The target is a PilZ domain-containing protein from Syntrophobacteraceae, possibly a single domain of it. The site combines a stretch rich in arginine and tyrosine with a proline-containing loop and a largely hydrophobic helix near the C-terminus.

Target sequence: MSKIKKIPVGADGEALVHCDACGRTKKISGVHETYAGKSVRVKCSCGAVFQVLFERRRYYRKDVNLPGTYARVEVPGWEREMFVEDLSLGGLSFRTVEPHSLRDGDIVKVRFRLNDTHGTWIHKSVVVRSVRDRTVGAEFVNDGPPDRALGFYLLA

The starting design, a 93-residue minibinder that meets the site with two helices: GIQELKNELSDAYDELFRFFYRIVRRLNRRIRRLERRGGRRRRIRRRIRRLRRIIQEVKETFLEFHEPYEEAFEILDELLDIENGRLSRRRRQ

All structures and binding effects here are computed, with no experimental measurement behind them. Each mutant is compared with the parent, the best design up to that point.

What does arginine in place of Lys59 do on the binder's second helix?

Result: Predicted affinity increases, and this mutant becomes the parent. Lysine packs against the target's Phe152 and Leu155. Arginine keeps those contacts, reaches Ala156 and hydrogen-bonds to the Phe152 backbone, while the binder's Phe20 and Tyr21 gain contact with Leu155. Its longer reach probably suits the end of this target helix.

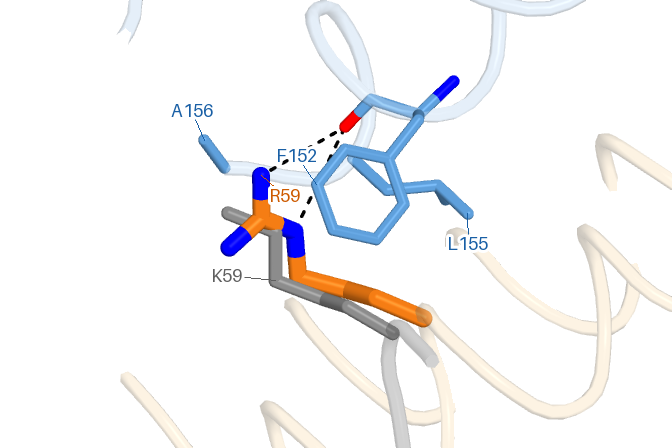
Arginine in place of Lys59 beside the target's Phe152, Leu155 and Ala156, with the old side chain gray, the new one orange and target residues blue. In every panel, a dashed line is a polar contact in that particular model; the text goes by what most predictions agree on, which may be fewer bonds.

Suppose we put lysine in place of Arg59 and tyrosine in place of Asp77, both on the second helix?

Result: The score is about level, so the parent stays. Lysine gives up the hydrogen bond and the target's Ala156. Tyr77, where aspartate has no steady contact, packs on the target's Asp143 and Gly144 and hydrogen-bonds to the Asn142 backbone. Gain and loss may cancel.

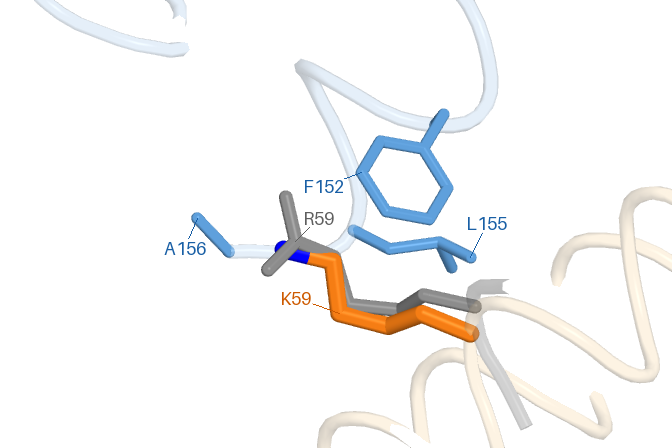
Lysine in place of Arg59, with the target's Phe152, Leu155 and Ala156.

How does the first helix take leucine in place of Tyr21?

Result: The edit is expected to help and is carried forward. Both side chains lie against the target's Tyr60 and Leu155, and the binder's Arg25 now meets Tyr60 too. A compact, nonpolar side chain may fit this hydrophobic patch better than a phenol ring.

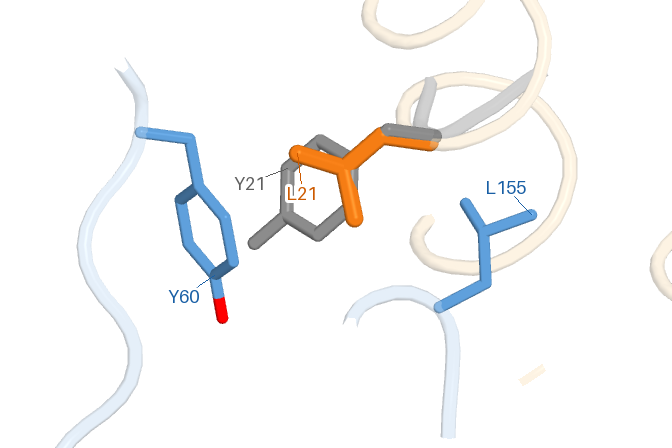
Leucine in place of Tyr21 near the target's Tyr60 and Leu155, with the old binder overlaid on the new pose.

What about histidine in place of Arg25, with valine in place of Tyr69 on the second helix?

Result: The pair is predicted to be tolerated, without displacing the parent. Histidine rests on the target's Tyr60 as arginine does, but valine loses tyrosine's contact with the target's Pro145 and Pro146. Gains elsewhere, including a salt bridge from the binder's Lys6 to the target's Asp143, may compensate.

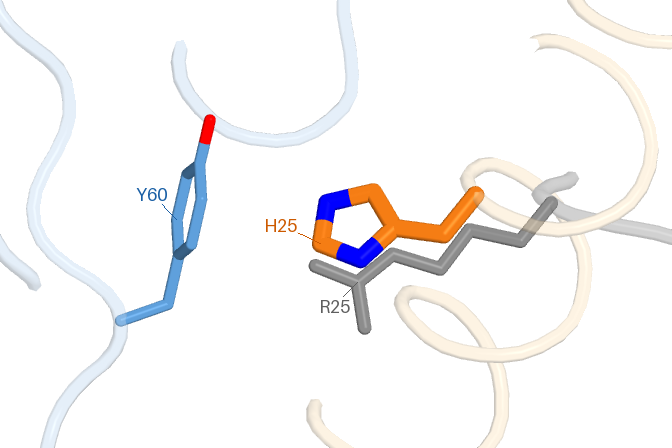
Histidine in place of Arg25, with the target's Tyr60.

Now take tyrosine in place of Asn7 and asparagine in place of Leu21, both on the first helix. What follows?

Result: This mutant scores far below the parent and cannot be placed reliably on the target. Asn7 only grazes the target's Arg56, whereas Leu21 sits against the target's Tyr60 and Leu155. A polar amide in that hydrophobic patch is the likelier cause, though neither edit is tested alone.

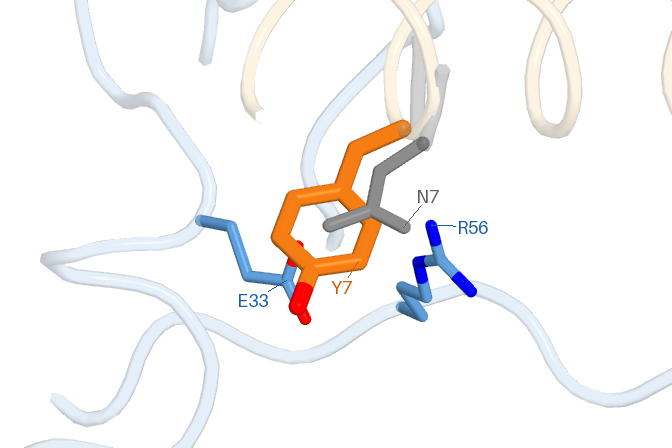
Tyrosine in place of Asn7 near the target's Glu33 and Arg56, with the mutant overlaid on the parent's pose.

What happens with lysine in place of Glu8, early in the first helix?

Result: Predicted affinity is essentially unchanged, and Glu8 stays. Glutamate just brushes the target's Ala11 and lysine finds no steady partner, so charge seems unimportant here. The binder's His66 also loses its hydrogen bond to the target's Pro146 backbone, at no evident cost.

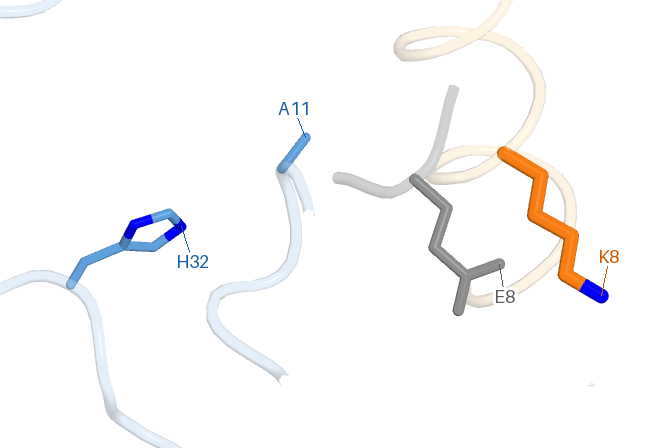
Lysine in place of Glu8, with the target's Ala11 and His32.

How does methionine in place of Leu21 compare?

Result: It is about equal by the score, and leucine is kept. Methionine retains the target's Tyr60 and Leu155 and reaches Leu154, while the binder's Phe17 loses contact with Tyr60. Either aliphatic side chain appears to serve.

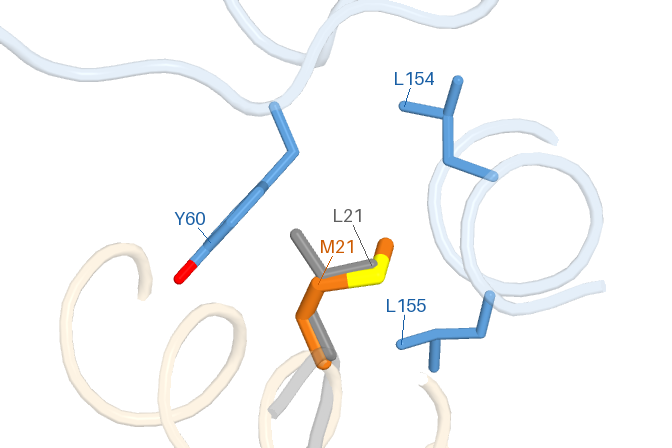
Methionine in place of Leu21 near the target's Tyr60, Leu154 and Leu155, with the old binder overlaid on the new pose.

What comes of leucine in place of Asp14, on the first helix, with glutamine in place of Asp77?

Result: The pair is predicted to be advantageous and gives a new parent. Aspartate at 14 touches the target's Tyr59; leucine packs on both Tyr59 and Arg58. The pose shifts, and the binder's Asp11 gains a salt bridge to that arginine. Gln77 has no steady contact, where aspartate skims the target's Asp143. Nonpolar packing at 14 is a plausible explanation, but the edits share the credit.

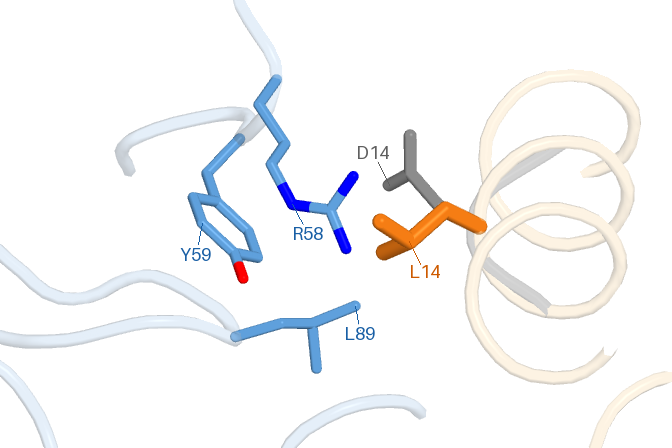
Leucine in place of Asp14 near the target's Arg58, Tyr59 and Leu89, with the old binder overlaid on the new pose.

And glutamine in place of Arg25, with glutamate in place of Ile54 on the second helix?

Result: This mutant is superior by the score, and both edits are kept. Arg25's salt bridge to the target's Asp12 disappears, leaving glutamine in light contact with the target's Asp12 and Tyr60. Position 54 has no steady contact before or after. The contacts do not explain the gain.

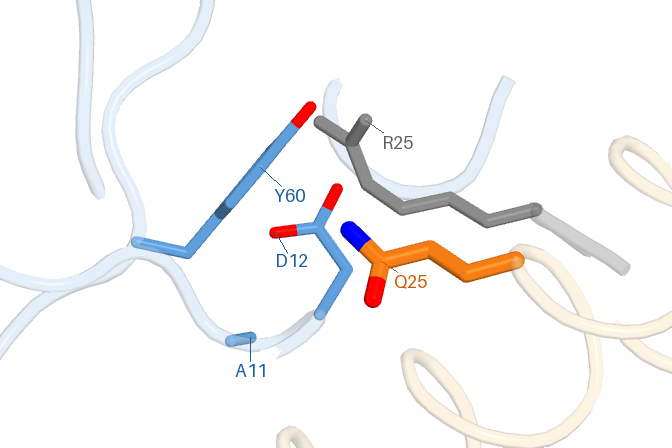
Glutamine in place of Arg25, with the target's Ala11, Asp12 and Tyr60.

Where does asparagine in place of Arg18, on the first helix, leave us?

Result: The score hardly moves, so Arg18 remains. Arginine hydrogen-bonds to the backbone of the target's Arg58, while the shorter asparagine only grazes the target's Arg58 and Ala11. That bond appears dispensable.

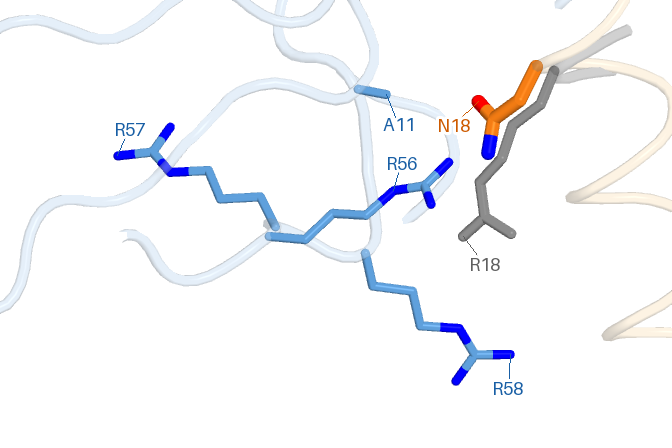
Asparagine in place of Arg18, with the target's Ala11, Arg56, Arg57 and Arg58.

What if we combine arginine in place of Gln25 with lysine in place of Arg59?

Result: Predicted affinity decreases, and the parent stands. Arg25 packs on and hydrogen-bonds to the target's Tyr60. Lys59 hydrogen-bonds to the backbone of the target's Phe152 and Leu155, but misses Ala156. The loss cannot be assigned to either edit, and extra hydrogen bonds evidently do not guarantee a better prediction.

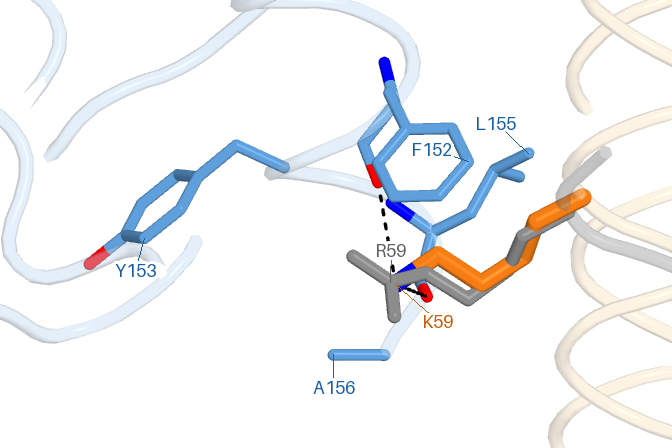
Lysine in place of Arg59, with the target's Phe152, Tyr153, Leu155 and Ala156.

What is the effect of arginine in place of Glu57, on the second helix?

Result: The edit is predicted to be neutral and is not kept. Neither side chain has a steady contact with the target, which probably explains why reversing the charge matters so little.

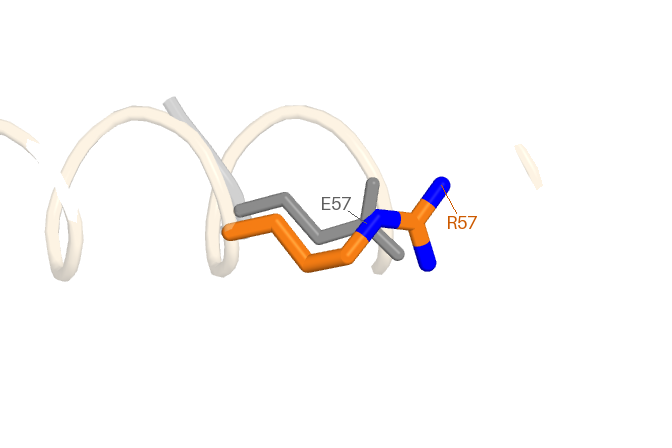
Arginine in place of Glu57, with no target residue near enough to draw.

How do glutamate in place of Asp11 and methionine in place of Leu63, one on each helix, fare?

Result: The mutant scores alongside the parent, which stays. Glutamate preserves the salt bridge to the target's Arg58, and methionine lies on the target's Arg148 and Phe152 as leucine does. Similar chemistry seems to do the same job.

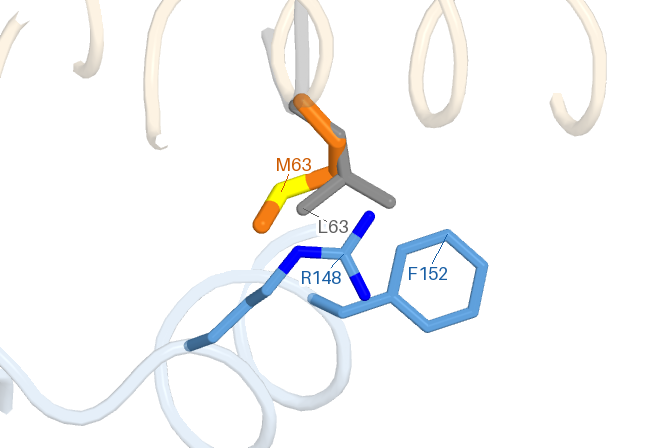
Methionine in place of Leu63, with the target's Arg148 and Phe152.

Consider glycine in place of Gln25, with aspartate in place of Glu70 on the second helix. What do you expect?

Result: These edits are expected to hurt and are dropped. Glycine loses glutamine's light contacts with the target's Asp12 and Tyr60, and tends to destabilize helices. Aspartate scarcely reaches the target's Pro145, on which glutamate packs. Either could be responsible.

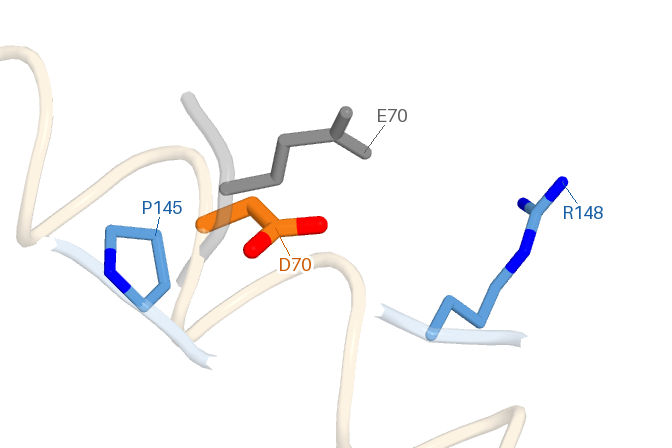
Aspartate in place of Glu70, with the target's Pro145 and Arg148.

What about tryptophan in place of Asp11, with glutamine in place of Arg18?

Result: Predicted affinity holds about steady, and the parent is retained. Tryptophan trades the salt bridge with the target's Arg58 for packing on Arg57, to which the binder's Ser10 now hydrogen-bonds. Glutamine keeps the hydrogen bond to the Arg58 backbone. The new contacts may offset the lost charge pair.

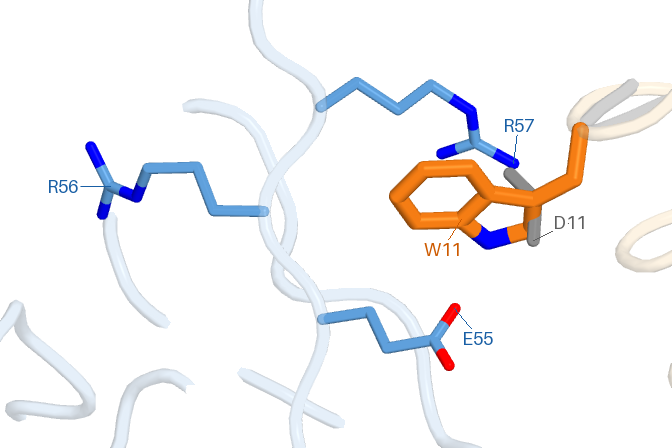
Tryptophan in place of Asp11 near the target's Glu55, Arg56 and Arg57, with the old binder overlaid on the new pose.

What does isoleucine in place of Phe17 do on the first helix?

Result: It is predicted to be severely damaging and is discarded. Phenylalanine nestles among the target's Tyr60, Leu89, Gly151, Leu154 and Leu155, whereas isoleucine reaches only Leu89. Being hydrophobic is apparently not enough, and the ring's size and shape seem to matter.

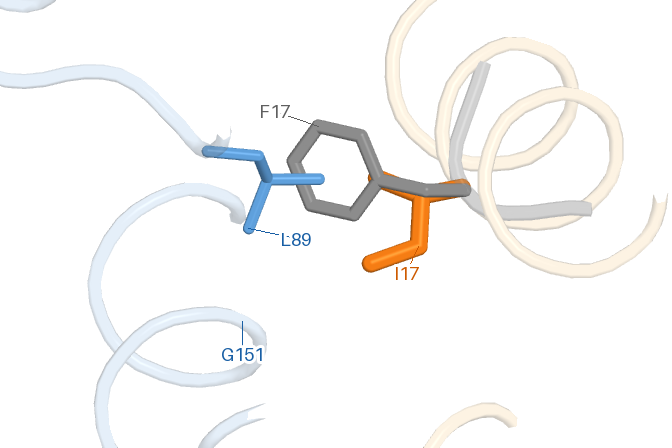
Isoleucine in place of Phe17 near the target's Leu89 and Gly151, with the old binder overlaid on the new pose.

The best design overall carries the edits Leu14, Leu21, Gln25, Glu54, Arg59 and Gln77. It scores far above the start, and its interface is predicted with confidence.

Final sequence: GIQELKNELSDAYLELFRFFLRIVQRLNRRIRRLERRGGRRRRIRRRIRRLRREIQEVRETFLEFHEPYEEAFEILQELLDIENGRLSRRRRQ

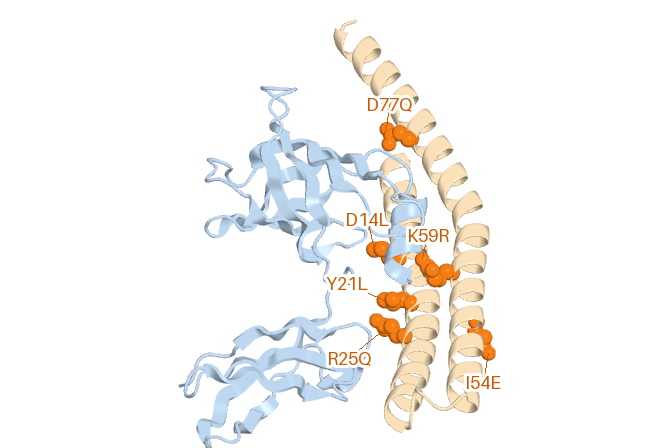
The final complex, with the target pale blue, the binder pale orange and side chains that differ from the start as orange spheres.

So what does this target want? The predictions favor a hydrophobic center, with the binder's Phe17 filling the space among the target's Tyr60, Leu89 and C-terminal helix. Beside it, they favor leucine or methionine at binder position 21 and arginine at 59, reaching the end of that helix. Leu14 and Gln25 belong to favored pairs of edits, so their individual worth is less certain. The binder's Phe20, Phe62 and Leu63 also cover the target helix, while its Tyr13, His66, Glu70 and Phe73 meet the target's Pro145 and Pro146, though none of these is tested alone.

Binder positions 8, 11, 18 and 57 appear permissive. The predictions argue against losing the ring at 17 and, less firmly because the evidence comes from paired edits, against a polar side chain at 21 or glycine at 25 with a shortened side chain at 70.